Scientist: The target is ribosome maturation factor RimM from Coxiellaceae, with this sequence: MKPNDKVIIGRLARPYGLRGWIKVVSFTHPIDNLLNHPTWQIQHNNEWQPLKLQAGKLHEPFLVVKLENIDDPETAKHYTNDLIAIERRALGALKEGDYYWTDLIGLAVVNTHGIELGTVDSLIETGSNDVLVVRSKERERLIPYTSYTIQSIDLEKKIIVVEWDADF

The starting binder is this nanobody: EVQLVESGGGLVQPGGSLTLSCAASGFTFSESFMAWYRQAPGKKRELVAGIVGDGKPVYMDSVKGRFTISRDNAKNSVYLQMNSLRAEDTAVYYCAAVDYSPPQSFYWGQGTLVTVSS

Folding the sequences together gives this model.
């Protein structure tokens, strides 16, 4: 996180196959957005180092990637749990619907009837769907981050519109 | 038709424990958001704990370390283990579900009363 010039976009997981491919936990929406960045910063041994993305594909329910100079599972294993980032200045204009998790923190959450539900405090990874923790002065809400529930995100106005019953 | 049927409420002394159960039917349980809410007298209904699909549970700060939500997808049931109960935990506890099939639908159980009193 320090300095603020890096944006965390995912985490390397276990090796996949025999040729150095690695499973990836993506923190981007859509989940394959991180494949659009040709060079990743990998936090390895507490230091950031660049590695080029050679290939990547969606292999439901996960992503797999091939990184430069990682060509066998023994080498790939050394990177398990390393964080993936990009330089903030390498962010292009986001396509409509594309977001990074860090961009969602602090946004106001309003339902489709105009009722304010609170502000995004955090995102929690649950293994199936990620969950927005939405806090107001009086209560907390757990709103699953799904394509049906999230109706729109406006990063300029700092507003998320959700299909969510105010009583939940 | 969707049904959520809570059980396990009752009277318990401060510091005691109680387990709530909710039997669910009428929707795809294994993929749903399941939650426990409570409503104390004179207060708004509030979320206590939730669990999405087969994911890890999440808890509100007021109950972390004392309450445990779990689900059994084979039995279409969700549970709330409540330990170290306090007077302020006195409330009607509701099982709740969100069925994500479009249009997204929200369901409440009838509620079960938990009273924490000496």
């Amino acid at each position: 996180m320090k300095p603020n010039d890096k944006v965390i976009i995912g985490r390397l997981a276990r090796p996949y196959g025999l040729r150095g491919w690695i499973k990836v936990v993506s923190f981007t929406h859509p989940i394959d957005n991180l494949l659009n960045h040709p060079t990743w910063q990998i936090q390895h041994n507490n230091e950031w180092q660049p590695l080029k993305l050679q290939a990547g594909k969606l292999h439901e329910p996960f992503l797999v990637v091939k990184l430069e100079n990682i060509d066998d599972p023994e080498t790939a294993k050394h990177y398990t749990n390393d964080l993936i980032a990009i330089e903030r200045r390498a962010l292009g204009a986001l396509k409509e619907g594309d977001y990074y998790w860090t961009d969602l923190i602090g946004l106001a959450v309003v339902n489709t009837h105009g009722i304010e539900l609170g502000t995004v405090d955090s995102l929690i990874e649950t293994g199936s769907n990620d969950v927005l923790v939405v806090r107001s002065k009086e209560r907390e809400r757990l709103i699953p981050y799904t394509s049906y529930t999230i109706q729109s995100i406006d990063l300029e106005k700092k507003i998320i519109v959700v299909e969510w019953d105010a009583d939940f | 038709e969707v049904q959520l049927v809570e059980s396990g409420g009752g009277l318990v002394q401060p510091g005691g424990s109680l387990t709530l159960s909710c039997a669910a039917s009428g929707f795809t349980f294994s993929e749903s958001f399941m939650a426990w809410y409570r409503q104390a007298p004179g207060k708004k209904r509030e979320l206590v704990a939730g669990i999405v699909g087969d994911g890890k549970p999440v808890y509100m700060d007021s109950v972390k370390g004392r309450f445990t939500i779990s689900r059994d997808n084979a039995k279409n049931s969700v549970y709330l283990q409540m330990n170290s109960l306090r007077a302020e935990d006195t409330a009607v506890y509701y099982c709740a579900a969100v069925d994500y099939s479009p249009p997204q639908s929200f369901y409440w159980g009838q509620g079960t009363l938990v009273t924490v009193s000496s």

With residues numbered sequentially along each chain, rather than by an antibody scheme, where do the two meet?

Colleague: The nanobody covers target strands carrying Ile124, Leu142 and Pro144, along with loops carrying Thr126, Tyr148, Trp164 and the terminal Phe168. Its CDR2 lies by the Thr126 loop, CDR1 meets Pro144 and Trp164, and CDR3 stretches from Tyr148 to Phe168, with framework residues joining in. All the structures and binding effects here come from computational prediction, not from laboratory measurement.

Scientist: What does Phe106Val in the binder's CDR3 do?

Colleague: It is predicted to weaken binding. Phe106 lies against target Trp164, Asp165 and Phe168, whereas the valine design has no reliable placement on the target. A small branched side chain probably cannot span that aromatic patch. The starting design remains the current lead.

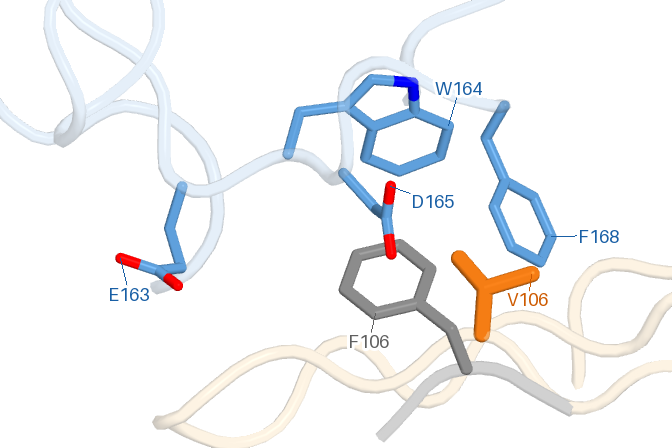
Phe106Val laid onto the earlier pose, with the old side chain gray, the new one orange, and target Trp164, Asp165 and Phe168 blue. Each close-up shows one of several predicted models, with close polar atoms joined by dashes; the description keeps to bonds found in a majority of the models.

Scientist: And Tyr100Phe, in the same loop?

Colleague: That design is a better predicted binder and becomes the current lead. The ring keeps its contact with target Pro144 and adds Thr146, although binder Pro102 loses target Tyr148. Only a hydroxyl is removed, which suggests that a plain nonpolar ring settles more easily here.

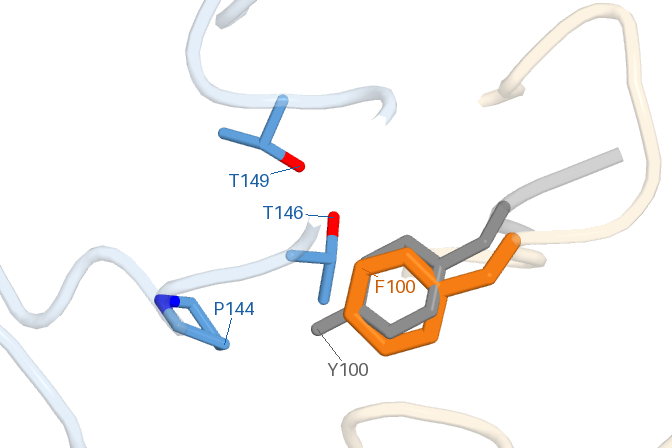
Tyr100Phe near target Pro144, Thr146 and Thr149, with the old binder laid onto the new pose.

Scientist: How about Ala96Ile, at the base of CDR3?

Colleague: It is predicted to impair binding severely. Alanine's methyl group rests on target Phe168, and with isoleucine the complex cannot be modelled confidently. There may be no room for the extra carbons, so alanine stays.

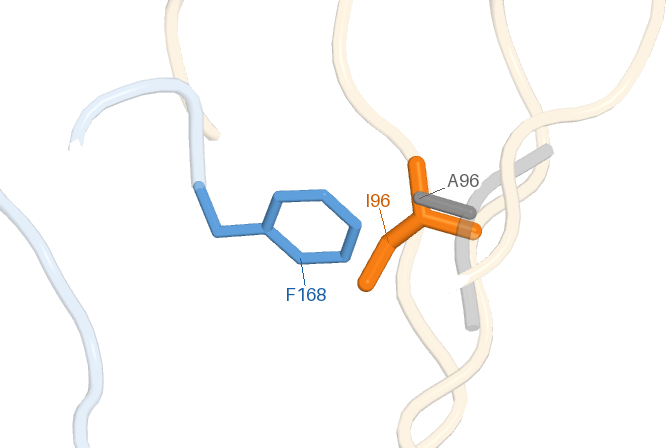
Ala96Ile beside target Phe168.

Scientist: What happens with Gln104Arg, further along CDR3?

Colleague: The modelled interface deteriorates sharply. Glutamine touches target Tyr148 and hydrogen bonds to Thr149 and the backbone of Glu163. Arginine yields no dependable binding arrangement, despite that nearby acidic residue. Its length or charge may fit poorly, and it is not kept.

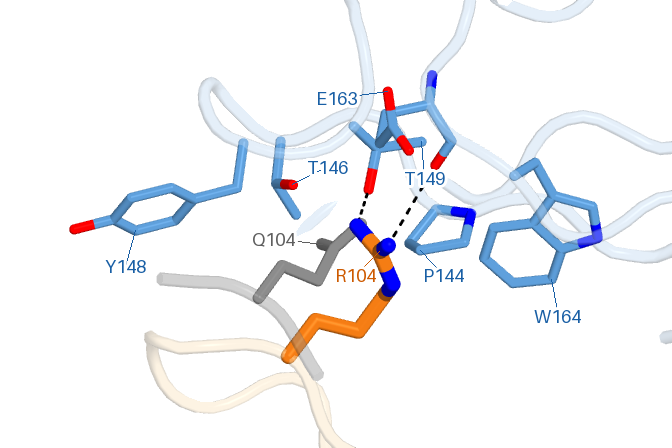
Gln104Arg among target Tyr148, Thr149 and Glu163.

Scientist: Turning to CDR2, what about Gly55Glu?

Colleague: It is predicted to be harmful. Glycine only grazes target Thr126 and Ser128. Glutamate hydrogen bonds to Ser128, and binder Pro102 regains target Tyr148, but binder Phe33, Val52 and Met60 lose target Trp164, Asn129 and Glu140, respectively. The new bond seems not to repay the disturbed packing, so glycine stays.

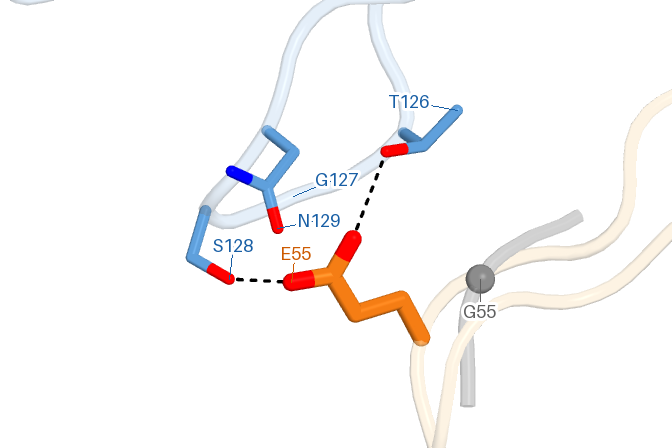
Gly55Glu beside the target loop from Thr126 to Asn129.

Scientist: And the neighboring replacement, Lys56Arg?

Colleague: That makes a much poorer predicted binder. Lysine rests against target Thr126, and their backbones share a hydrogen bond. Arginine merely brushes target Ile124, Glu125 and Thr126, while binder Val52 loses target Asn129 and Pro144. The charge is unchanged, so the broader tip may be displacing CDR2. Lysine is retained.

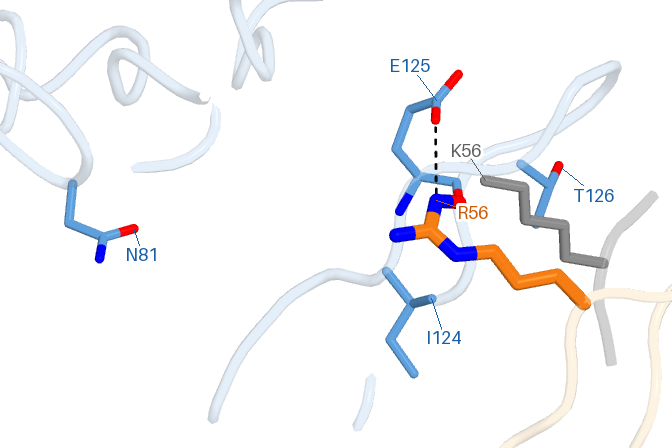
Lys56Arg near target Ile124, Glu125 and Thr126.

Scientist: How does Val52Thr fare in that loop?

Colleague: It is predicted to weaken binding greatly. Valine nestles against target Asn129 and Pro144, while the threonine design has no trustworthy placement. The shapes are similar, so a likely cost is putting a hydroxyl where a methyl was packed, away from water. The current lead stands.

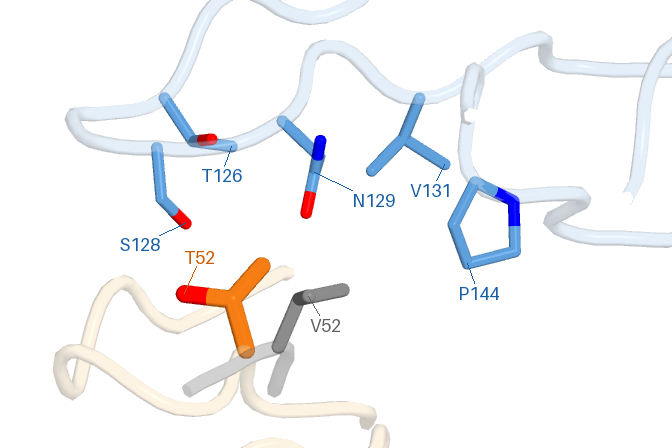
Val52Thr with target Ser128, Asn129, Val131 and Pro144.

Scientist: What about Val58Gln, also in CDR2?

Colleague: The modelled interface deteriorates, and valine stays. Either side chain reaches target Ile124 and Leu142, but with glutamine, binder Val52, Lys56 and Met60 lose their packing against target Asn129, Thr126 and Glu140, respectively. A longer, polar side chain probably suits this hydrophobic strand surface less well and shifts its neighbors.

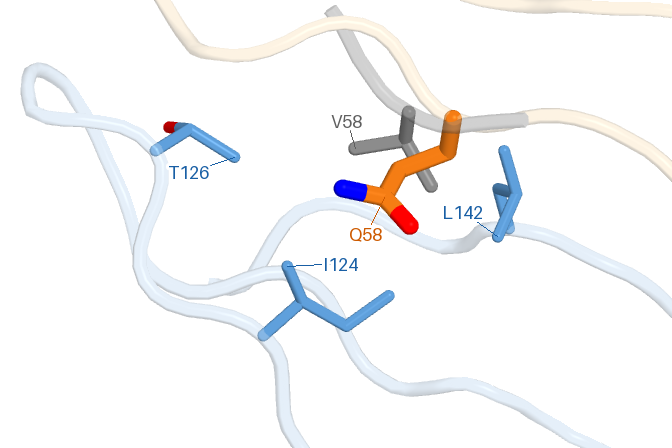
Val58Gln beside target Ile124, Thr126 and Leu142.

Scientist: Back in CDR3, what does Gln104Val do?

Colleague: It is predicted to strengthen binding, and it joins Phe100 in the current lead. Valine gives up glutamine's hydrogen bonds to target Thr149 and Glu163, but sits against Tyr148 and Glu163, and binder Pro102 recovers target Tyr148. Compact packing appears to be worth more here than those bonds, perhaps because polar groups must shed water to form them.

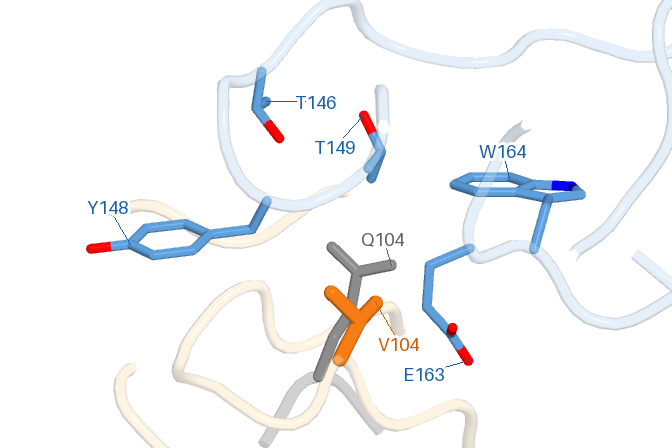
Gln104Val with target Tyr148, Thr149 and Glu163.

Scientist: And Phe106Glu on that design?

Colleague: It is predicted to be very harmful. The phenylalanine ring covers target Trp164, Asp165 and Phe168, and no convincing complex emerges with glutamate. The replacement removes aromatic surface and would put a negative charge near Asp165, either of which could contribute. It is dropped.

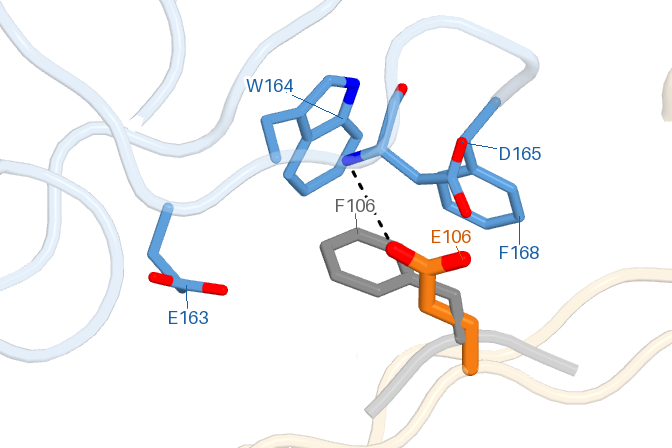
Phe106Glu near target Glu163, Trp164, Asp165 and Phe168.

Scientist: How does Val104Tyr compare with the current lead?

Colleague: It is a far poorer predicted binder. Valine fits against target Tyr148 and Glu163, but the tyrosine design cannot be positioned with confidence. Together with the arginine result, this suggests that the spot has little room for a bulky end group. Valine stays.

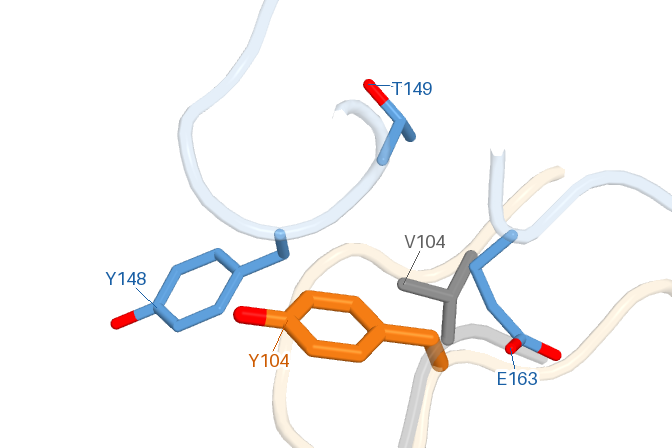
Val104Tyr laid onto the earlier pose, beside target Tyr148, Thr149 and Glu163.

Scientist: What about Val98Ile, elsewhere in CDR3?

Colleague: It is predicted to impair binding greatly, so it is not carried forward. Valine and isoleucine both touch target Trp164 and Phe168, and the contacts do not explain the difference.

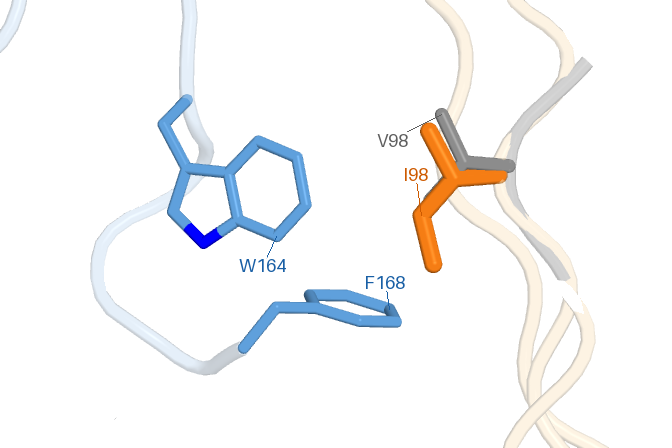
Val98Ile against target Trp164 and Phe168, with the old binder laid onto the new pose.

Scientist: And Val98Met?

Colleague: The modelled interface again deteriorates sharply, and valine is kept. In place of its packing against target Trp164 and Phe168, there is no reliable arrangement at all. Since both a branched and a flexible larger side chain fare badly, I infer that size matters here as well as hydrophobicity.

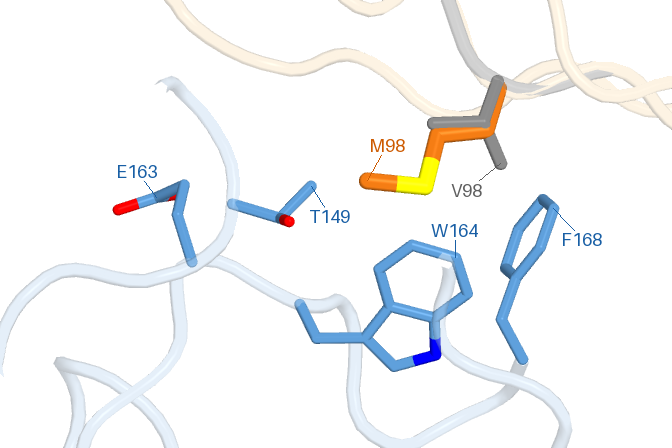
Val98Met laid onto the earlier pose, near target Trp164 and Phe168.

Scientist: Moving to CDR1, what does Ala35Leu do?

Colleague: It is predicted to improve binding and enters the current lead alongside Phe100 and Val104. Alanine makes no consistent contact with the target, whereas leucine reaches its Phe168. It plausibly fills spare space beside that ring. Enlarging binder Ala96 next to the same ring has the opposite outcome, so the direction of approach seems to matter.

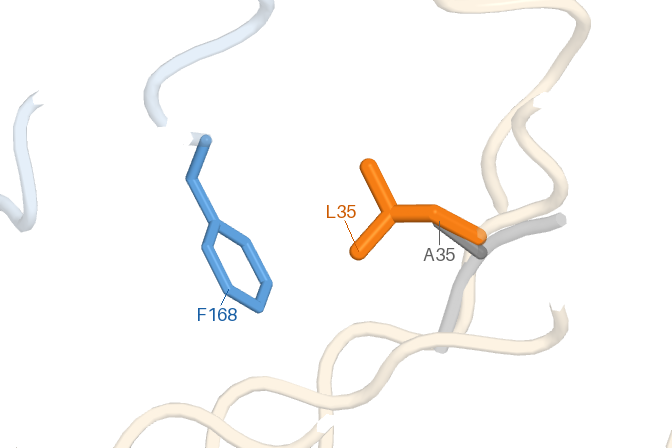
Ala35Leu beside target Phe168.

Scientist: How about Phe33Leu, close by?

Colleague: That is predicted to weaken binding considerably. Phenylalanine bridges target Leu142, Pro144 and Trp164, and leucine no longer reaches Leu142. Binder Phe100 also loses target Thr146, and binder Val104 loses target Glu163. The broad ring may help seat CDR3 as well as covering the strand, and it stays.

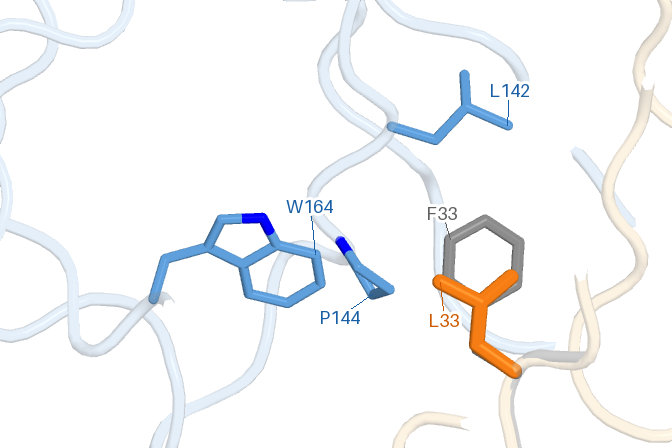
Phe33Leu with target Leu142, Pro144 and Trp164, the old binder laid onto the new pose.

Scientist: What happens with Phe106Ser in CDR3?

Colleague: The design is a much poorer predicted binder and is set aside. Serine still touches target Phe168 but loses phenylalanine's contacts with Trp164 and Asp165. A small polar group probably leaves too much of that patch uncovered.

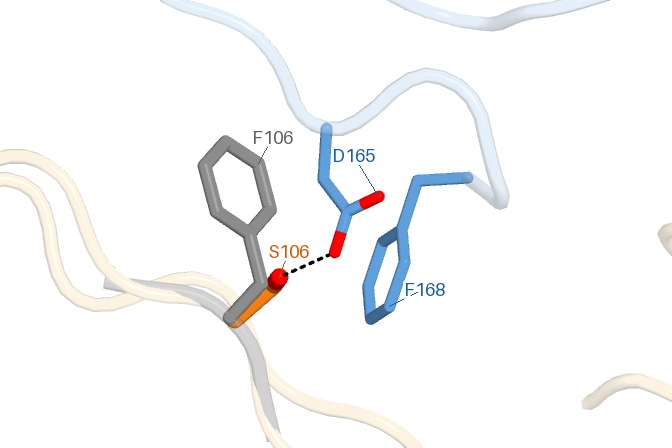
Phe106Ser near target Asp165 and Phe168, with the old binder laid onto the new pose.

Scientist: And Phe106Arg?

Colleague: It is predicted to be very harmful too. Phenylalanine's contacts with target Trp164, Asp165 and Phe168 give way to an uncertain placement, even though arginine could in principle pair with Asp165. With valine, glutamate and serine also disfavored, the likeliest requirement is a large, flat, nonpolar face.

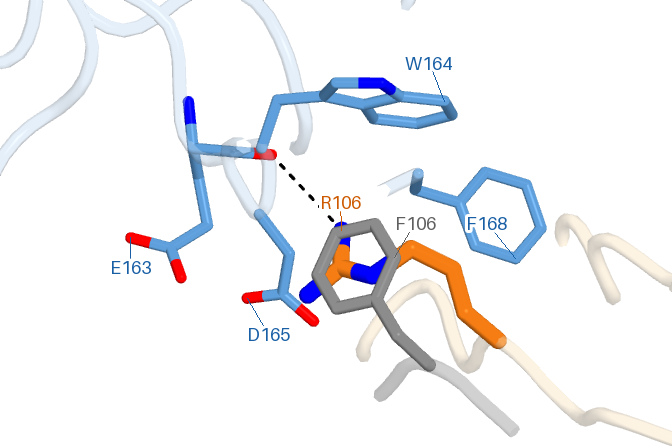
Phe106Arg beside target Glu163, Trp164, Asp165 and Phe168.

Scientist: Which design comes out best overall?

Colleague: The one combining Ala35Leu, Tyr100Phe and Gln104Val. It is a far better predicted binder than the start, although confidence in its modelled interface is only moderate.

Its sequence is: EVQLVESGGGLVQPGGSLTLSCAASGFTFSESFMLWYRQAPGKKRELVAGIVGDGKPVYMDSVKGRFTISRDNAKNSVYLQMNSLRAEDTAVYYCAAVDFSPPVSFYWGQGTLVTVSS

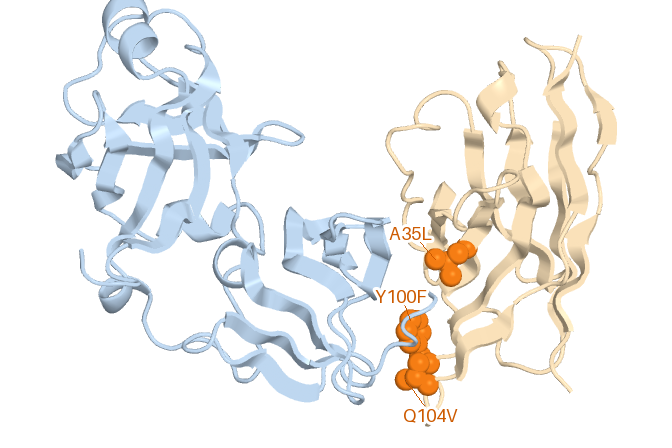
The whole final complex, with the target pale blue, the binder pale orange, and the side chains from Ala35Leu, Tyr100Phe and Gln104Val as orange spheres.

Scientist: So what does this target want from a binder?

Colleague: The predictions favor closely fitted nonpolar side chains around target Trp164 and Phe168. On the binder, that means an aromatic Phe106, a small Ala96, a compact Val98 and the longer Leu35, with framework Tyr37 and Trp108 also meeting target Phe168. Over target Pro144 they favor the plain rings of binder Phe33 and Phe100, and beside target Tyr148 a short hydrophobic residue, binder Val104.

In CDR2 they favor nonpolar Val52 and Val58, glycine at 55, and Lys56, whose backbone bonds to target Thr126. In the framework, Leu47 and Met60 cover target Leu142, and Lys44 forms a salt bridge with target Glu138, though no replacement tests their importance.

The predictions argue against polar or charged side chains at binder positions 52, 58 and 106, extra bulk at 96, 98 and 104, and loss of the rings at 33 and 106. Even conservative replacements such as Lys56Arg can carry a large predicted cost, and an added hydrogen bond is not favored when the surrounding packing is lost with it.